The target, a STAS/SEC14 domain-containing protein from an Acidobacteriota bacterium, poses a problem of mixed chemistry. Its site spreads over helices, strands and loops, with aromatic and aliphatic side chains lying among charged and polar ones. A binder has to cover the greasy surface without stripping water from polar groups that it cannot pair.

The target sequence: MVTMSSQLVWSEFPIEDRIRFIAHKGKQILLVDLSHCTAAELEKISRLVPSYVSTQPRGSILLLADFTGVAFDRSGITRLKEATVLDRPYLKRSAWVGTENLPKVFYEHMKTFSQRDLPIFKTREEALDWLVAEEK

The starting binder, a nanobody: DVQLVESGGGLVQAGGSLRLSCAASGFTYPPVGSYWGRQAPGKGREWVSGIFAFGGIIAYASSVKGRFTISRDNAKNTLYLQMNNLKPEDTALYYCAKIVIENYKPKYYWGQGTQVTVSS

A model of the two together, with the target as the first chain:
């Protein structure tokens, strides 16, 4: 099978650094890296995430979202809410970091829409460790 | 087996129009994106236009914006490129591609292409 160089084609939309699976202690975690994104980038990434999660079996995804330093506007928040609703059937666990810039009202709404497994951690490593931890 | 089969190419005079089609089959996973690329003789591959996010994001290379329109028919599993106001520099082998996630990695599939030749 011959595939094209992904960097030449995909570089028009450099999303591969922002939405990708990473390995942590033998498990795959979908990283959604929104760190230091503009509001326009937040909107674009938020619209794309559901197409990534839907590639996997329902209830199977461990997801980490990093909001460190993110900028937002009403449109970006709306798309993020839509993504959270669309993602929910595919998520086993999710965790957020870097949420200091997000409005409190948005966070409260997201806790309501989530499956109540939306803990917030101070660092990516803490979040990654929690995501892969065995259930009791 | 995965297949992407392009059609609709041909010889056209400058200023003319063509509509390319790309029929897809054999994909196990839904794509995260689909696009058209082209390769002119003696040049590298050039990205032309793409559809991402279940159709919510459509983008064009600056060289074709306003002249080309990408679309799709999900029922027929077919991607289209409407090319208007064609120029000699649009002469190339046009191919479609799909991006899927396999084994947690992006994987790109593409067809053999359809030739578009624009005469002056």
């Amino acid at each position: 099978m011959v595939t094209m160089s992904s960097q030449l084609v995909w570089s028009e939309f450099p999303i591969e650094d922002r939405i990708r699976f990473i390995a942590h202690k033998g498990k795959q975690i979908l990283l959604v890296d929104l760190s230091h994104c503009t509001a326009a980038e937040l909107e674009k990434i938020s619209r794309l995430v559901p197409s990534y999660v839907s590639t996997q079996p329902r209830g199977s995804i461990l997801l980490l979202a990093d909001f460190t330093g993110v900028a937002f506007d009403r449109s970006g928040i709306t798309r993020l809410k839509e993504a959270t609703v669309l993602d929910r059937p595919y998520l086993k666990r999710s965790a957020w970091v870097g949420t200091e810039n997000l409005p409190k009202v948005f966070y409260e709404h997201m806790k309501t829409f989530s499956q109540r497994d939306l803990p917030i951690f101070k660092t990516r490593e803490e979040a990654l460790d929690w995501l892969v931890a065995e259930e009791k | 087996d995965v297949q992407l089969v392009e059609s609709g190419g041909g010889l056209v005079q400058a200023g003319g129009s063509l509509r390319l089609s790309c029929a897809a089959s054999g994909f196990t996973y839904p794509p995260v994106g689909s696009y058209w690329g082209r390769q002119a003789p003696g040049k590298g591959r050039e990205w032309v236009s793409g559809i991402f996010a279940f159709g919510g994001i459509i983008a064009y290379a600056s060289s074709v914006k306003g002249r080309f329109t990408i679309s799709r028919d999900n029922a027929k599993n077919t991607l289209y490129l409407q090319m208007n106001n064609l120029k000699p520099e649009d002469t190339a082998l046009y191919y479609c591609a799909k991006i899927v996630i396999e084994n947690y990695k992006p994987k790109y599939y593409w067809g053999q292409g359809t030739q578009v030749t624009v005469s002056s």

All structures and outcomes here were predicted by a model, and experiments might show otherwise. Numbering runs sequentially along each chain, not by an antibody scheme, and residues belong to the binder unless assigned to the target. Each design was made from the best so far, called the working design, and compared with it.

## Design 1: A53L/Y108L

A53L/Y108L was predicted to impair binding severely. In the starting design, Ala53 of CDR2 rested against target Leu48, while Tyr108 of CDR3 touched target Ser6 and hydrogen-bonded to target Glu16. The variant could not be placed reliably. Leucine may have crowded the first site and could not supply a hydroxyl at the second, but the two effects were not separable.

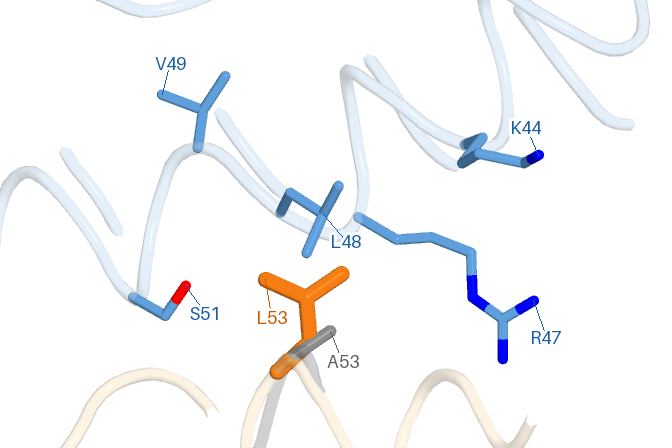
A53L laid onto the earlier pose near target Arg47, Leu48 and Ser51, with the old side chain gray, the new one orange and target residues blue. The close-ups each come from a single predicted structure, whose polar contacts are dashed; a bond that most other predictions lack is treated as absent in the text.

## Design 2: I101H/Y104M

The CDR3 pair I101H/Y104M ranked far lower than the start. Ile101 had nestled against target Phe21, Tyr52 and Thr55, and Tyr104 against target Phe21 and Gln28. No trustworthy pose emerged. A polar histidine may suit this largely aromatic patch poorly, and flexible methionine lacks the flat face of a ring.

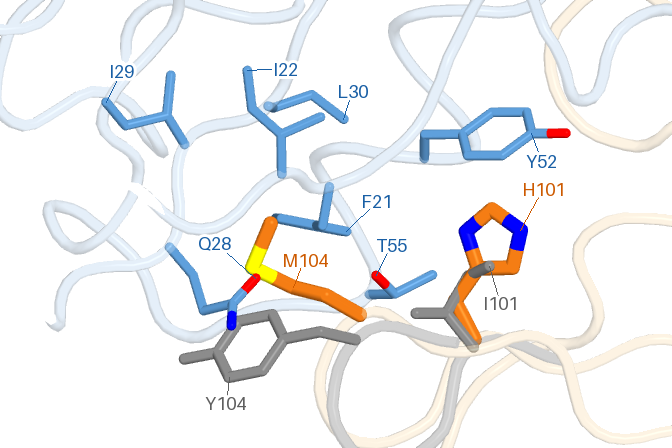
I101H/Y104M overlaid on the earlier pose, beside target Phe21, Gln28, Tyr52 and Thr55.

## Design 3: F52I/A53V

In CDR2, F52I/A53V was expected to hurt. Phe52 had leaned on target Trp10, and Ala53 on target Leu48. The new arrangement was uncertain, though adjacent side chains that branch close to the backbone might fit badly where a ring and a methyl group had been.

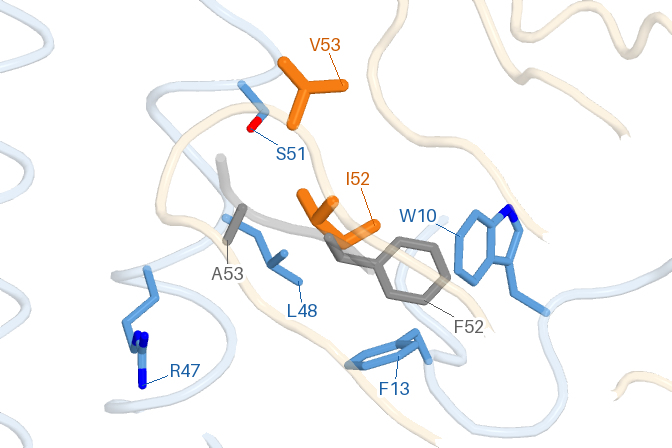
F52I/A53V with target Trp10, Phe13 and Leu48.

## Design 4: Y35S

The single mutation Y35S was predicted to destabilize the complex. Tyr35 of CDR1 had lain against target Val9, and the serine variant had no dependable pose. Removing the ring probably took away useful packing, either against the target or within the nanobody.

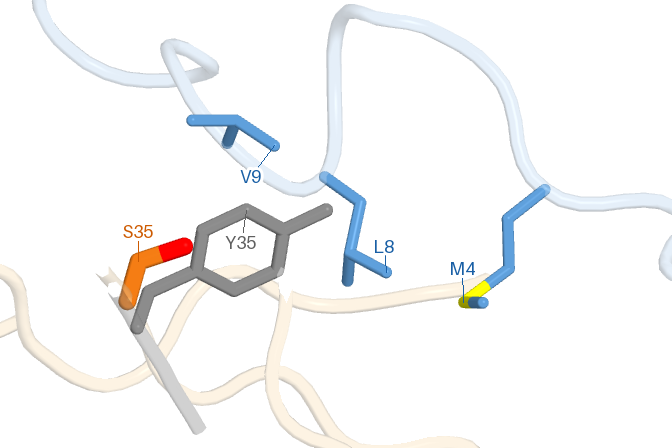
Y35S near target Met4, Leu8 and Val9.

## Design 5: F52W

F52W was predicted to improve binding, and it became the working design. Where phenylalanine had reached only target Trp10, tryptophan also met target Leu48 and Ser51, suggesting that the larger ring bridged loop and helix better.

The nanobody also shifted. Pro30 met target Thr55, and Phe54 gained a backbone hydrogen bond to target Ser51 and contact with target Leu86. In exchange, Arg45 left target Met4, and Gly56 lost its backbone bond to target Arg47. The benefit came from one mutation, but may have been spread across the interface.

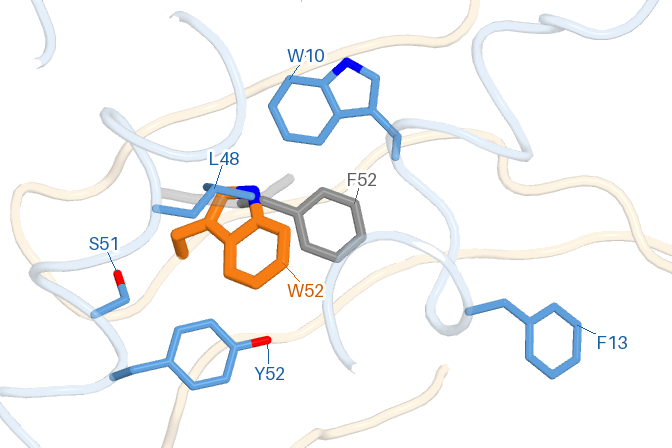
F52W among target Trp10, Leu48 and Ser51.

## Design 6: W52T/I101L

W52T/I101L was expected to hurt badly. Trp52 had spanned target Trp10, Leu48 and Ser51, and Ile101 had fitted against target Phe21, Tyr52 and Thr55. The model could not position this variant with confidence. Threonine seems too small to replace an indole ring, although the altered branching at 101 may also have mattered.

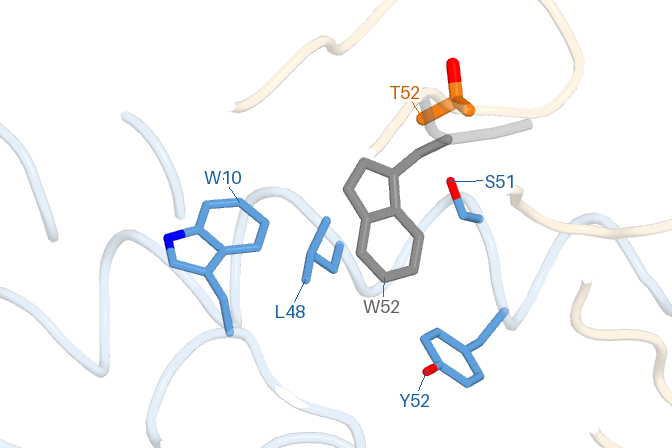
W52T superimposed on the earlier pose, with target Trp10, Leu48, Ser51 and Tyr52.

## Design 7: I99L/P106K

I99L/P106K was predicted to stabilize the complex, and both CDR3 mutations were carried forward. Ile99 had lacked a steady partner in the working design, whereas Leu99 reached target Tyr52. Pro106 had simply rested on target Glu16; Lys106 hydrogen-bonded to the backbone of target Glu16 and Ile19 and lay against target Tyr52.

Lysine plausibly suited this spot because its ammonium group can donate to backbone carbonyls while its carbon chain covers a ring. The pose moved, parting Trp52 from target Trp10 and Ile101 from target Thr55. Neither mutation could be credited alone.

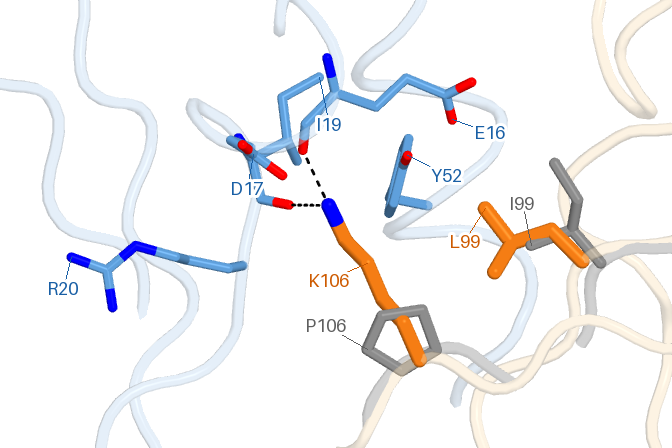
I99L/P106K with target Glu16, Ile19 and Tyr52.

## Design 8: K105P/K106R

With K105P/K106R, the design ranked far lower. Lys105 had made no lasting contact, while Lys106 had held the target backbone at Glu16 and Ile19. No reliable pose was found. Proline restricts the backbone and could have distorted CDR3 even from a position without a partner, and arginine may have fitted the lysine's site poorly.

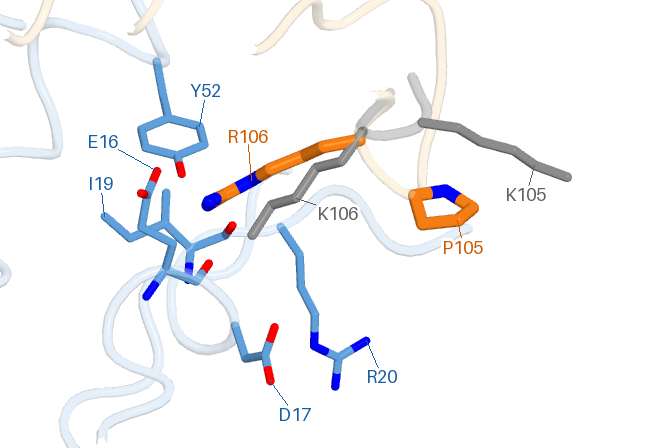
K105P/K106R placed on the earlier pose, near target Glu16, Asp17, Ile19 and Tyr52.

## Design 9: W52I/Y104V

W52I/Y104V was predicted to destabilize the complex greatly. Trp52 had by now been touching target Glu16, Leu48 and Ser51, of which isoleucine kept only Leu48. Val104 retained the tyrosine's partners, target Phe21 and Gln28.

As the pose shifted, Phe54 lost its backbone bond to target Ser51 and its contact with target Leu86. Gains elsewhere, including a restored bond from Gly56 to target Arg47, evidently did not compensate. The contacts pointed toward position 52 without clearing Val104.

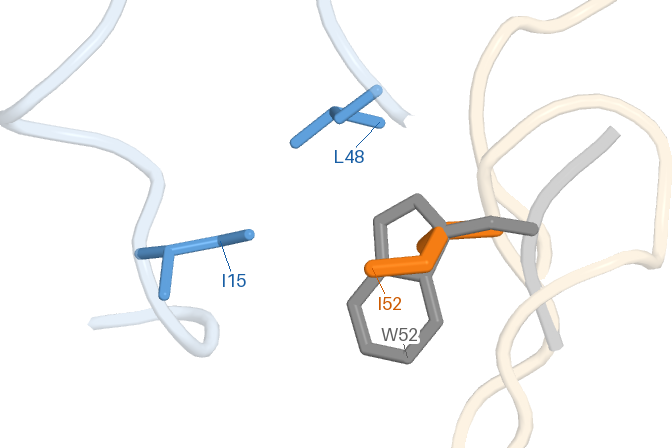
W52I beside target Ile15 and Leu48, with the old binder laid onto the new pose.

## Design 10: F54V/Y104F

F54V/Y104F ranked higher and became the working design. In CDR2, Val54 gave up target Leu86 but stayed against target Pro50 and Ser51, keeping the backbone bond to the serine. Phe104 held target Phe21 and Gln28 and added target Ile61. Elsewhere, Val32 met target Thr55 and Ile101 met target Gln56.

Dropping the hydroxyl may have let the ring at 104 settle more comfortably among nonpolar strand residues, though either mutation could have supplied the gain.

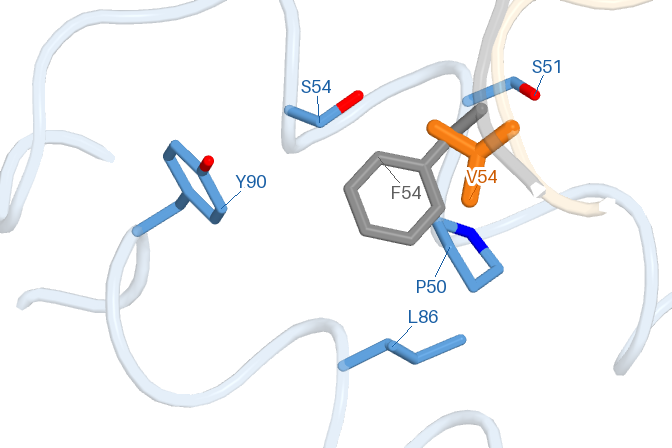
F54V with target Pro50, Ser51 and Leu86.

## Design 11: I101E/F104W

I101E/F104W was predicted to impair binding sharply. Ile101 had contacted target Phe21, Tyr52 and Gln56, while Phe104 had covered target Phe21, Gln28 and Ile61. The variant's placement was unresolved. Burying a carboxylate against aromatic rings is usually costly, and tryptophan may have been too bulky at 104.

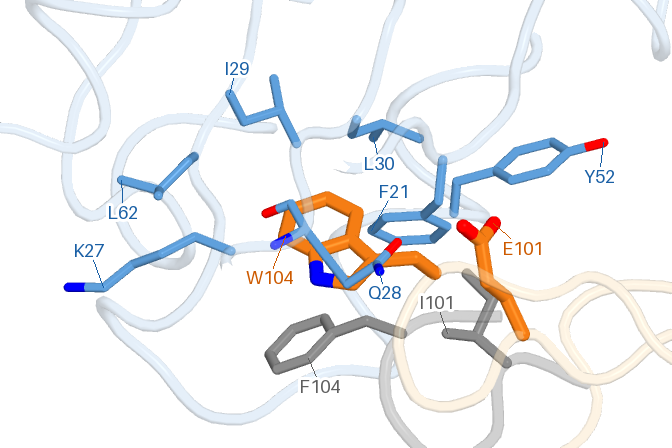
I101E/F104W laid onto the earlier pose, among target Phe21, Gln28 and Tyr52.

## Design 12: F104T/Y108L

The F104T/Y108L design ranked lower. Thr104 stayed on target Phe21 and Gln28 and hydrogen-bonded to the glutamine, but lost target Ile61. Tyr108 had only grazed target Leu8 and Glu16, and Leu108 merely brushed target Val9. A shift in pose also separated Val32, Ile57 and Ile101 from target Thr55, Leu48 and Gln56, respectively. The new hydrogen bond apparently could not repay the lost packing.

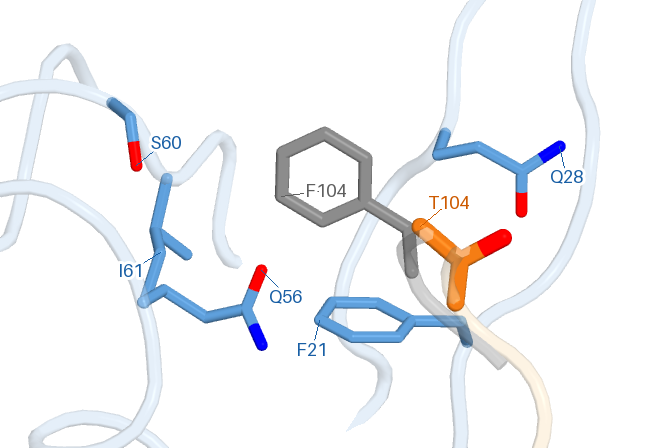
F104T beside target Phe21, Gln28 and Ile61.

## Design 13: A97V/F104L

A97V/F104L left predicted binding about unchanged and was not kept. Position 97, at the base of CDR3, traded a faint contact with target Trp10 for one with target Leu8. Leu104 kept target Phe21 and Gln28 without reaching target Ile61. Unless Val97 masked a loss, neither an aromatic ring nor that extra reach was essential at 104.

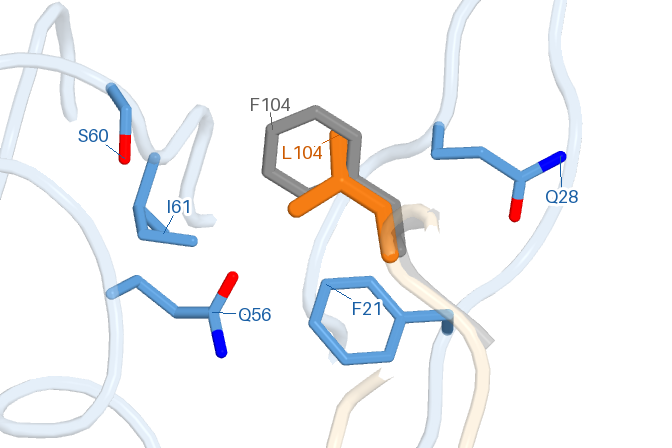
F104L with target Phe21, Gln28 and Ile61.

## Design 14: V54I/K105R

V54I/K105R was expected neither to help nor to hurt, so the working design stood. Ile54 preserved the valine's contacts and added target Ser54, while framework Arg45 met target Leu8. Arginine at 105, like lysine, only skimmed target Phe21. The added contacts seemed to be worth little.

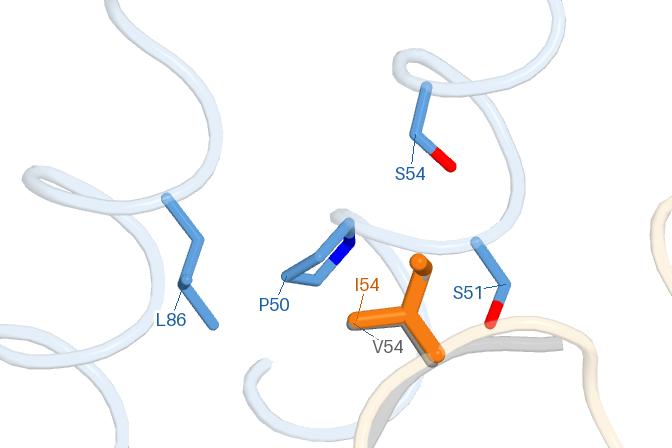
V54I near target Pro50, Ser51 and Ser54.

## Design 15: V54Y

On its own, V54Y ranked about level with the working design and was not adopted. Tyr54 regained target Leu86 while keeping target Pro50 and Ser51, and Tyr35 came against target Glu16. The backbone bond to target Ser51 had now appeared with phenylalanine, valine, isoleucine and tyrosine, which may explain the tolerance for different sizes here.

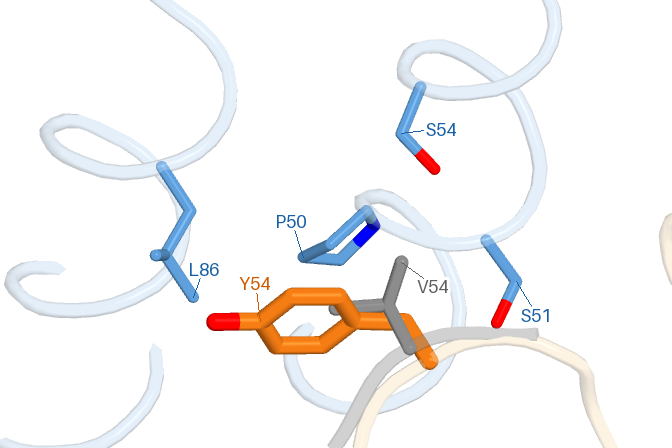
V54Y with target Pro50, Ser51 and Leu86.

## Design 16: K105R/K106R

K105R/K106R was predicted to impair binding. Arg106 formed a salt bridge with target Asp17 and kept the backbone bond to target Glu16, but lost the one to target Ile19. Arg105 had no steady partner, and Ile101 and Phe104 lost target Gln56 and Ile61, respectively.

Because K105R had been tolerated in design 14, Arg106 was the likelier cause. Its broad guanidinium group preserved the charge but perhaps not the geometry of lysine's compact tip.

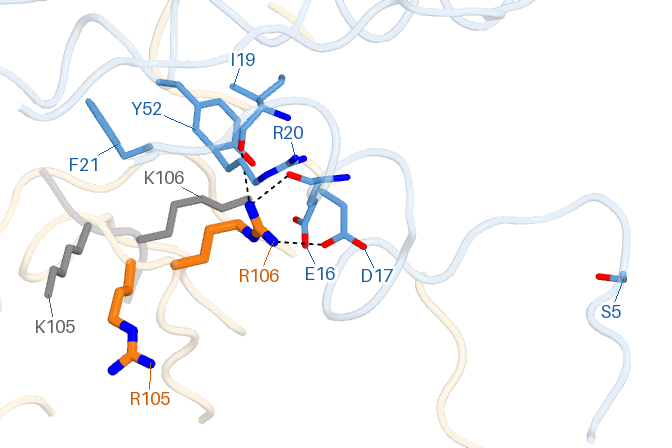
K105R/K106R among target Glu16, Asp17, Ile19 and Phe21.

## Design 17: K106E/Y108L

K106E/Y108L was expected to hurt. Glu106 lay against target Arg20 and Phe21 and bonded to the latter's backbone, abandoning the bonds to target Glu16 and Ile19. This fitted the chemistry, since a carboxylate cannot donate hydrogen bonds to carbonyls. Trp52 also lost its hydrogen bond and packing with target Glu16. Leu108 made no persistent contact, and its share in the outcome remained unknown.

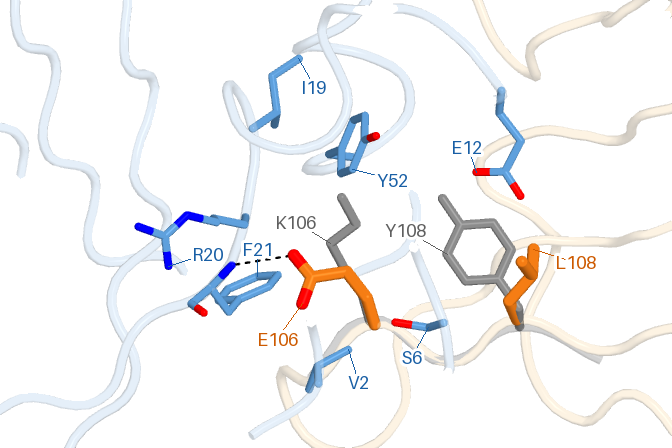
K106E/Y108L near target Ile19, Arg20 and Phe21.

## Design 18: A97E

A97E was predicted to leave the complex about as stable as before, and was not retained. Alanine had scarcely reached target Trp10, whereas glutamate hydrogen-bonded to target Ser6 and the backbone of target Gln7 and touched target Leu8. In the shifted pose, framework Arg45 and Trp47 made backbone bonds with target Val9, and Trp52 regained target Trp10. However, Trp52 lost target Glu16 and Lys106 lost target Tyr52, so gains and losses may have cancelled.

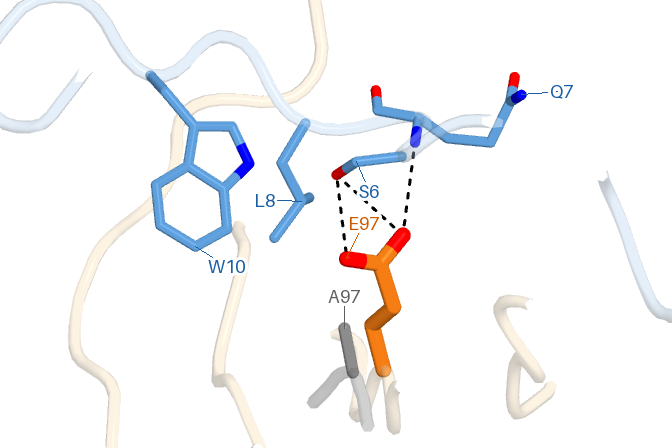
A97E with target Ser6, Gln7, Leu8 and Trp10.

## The final design

Design 10 was the best overall. It carried F52W/F54V/I99L/Y104F/P106K and ranked far higher than the start, with a confidently modelled interface.

Its sequence: DVQLVESGGGLVQAGGSLRLSCAASGFTYPPVGSYWGRQAPGKGREWVSGIWAVGGIIAYASSVKGRFTISRDNAKNTLYLQMNNLKPEDTALYYCAKLVIENFKKKYYWGQGTQVTVSS

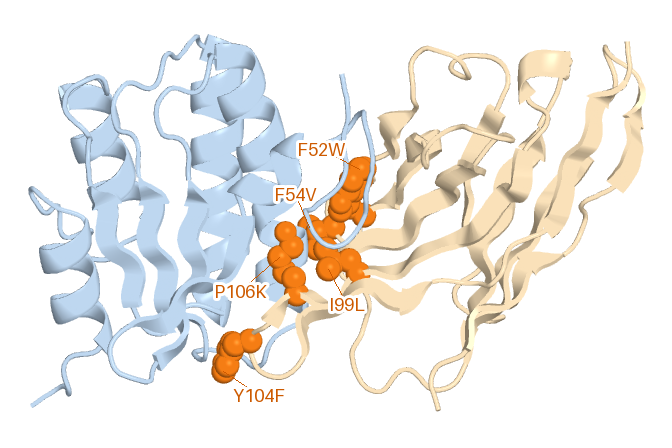
The whole final complex, with the target pale blue, the binder pale orange and side chains that differ from the start as orange spheres.

## What the target wants

In CDR2, the predictions favored tryptophan at 52, the only improvement isolated by a single mutation. In the final model it lay against target Phe13, Leu48 and Ser51 and hydrogen-bonded to target Glu16. Ala53 and Val54 bonded to target Ser51 through their backbones, and position 54 accepted larger side chains too. In CDR1, tyrosine was preferred to serine at 35.

In CDR3, they favored hydrophobic cover for target Phe21 and Tyr52, supplied by Leu99, Ile101 and phenylalanine or possibly leucine at 104. At 106 they favored lysine, which reached the target backbone at Glu16 and Ile19.

The predictions argued against shrinking 52 or putting arginine or glutamate at 106. They also disfavored enlarging 53, polar residues at 101, small branched residues at 104, proline at 105 and leucine at 108, although most of these warnings came from paired mutations. Extra hydrogen bonds or a salt bridge brought no predicted gain when existing contacts were lost along the way.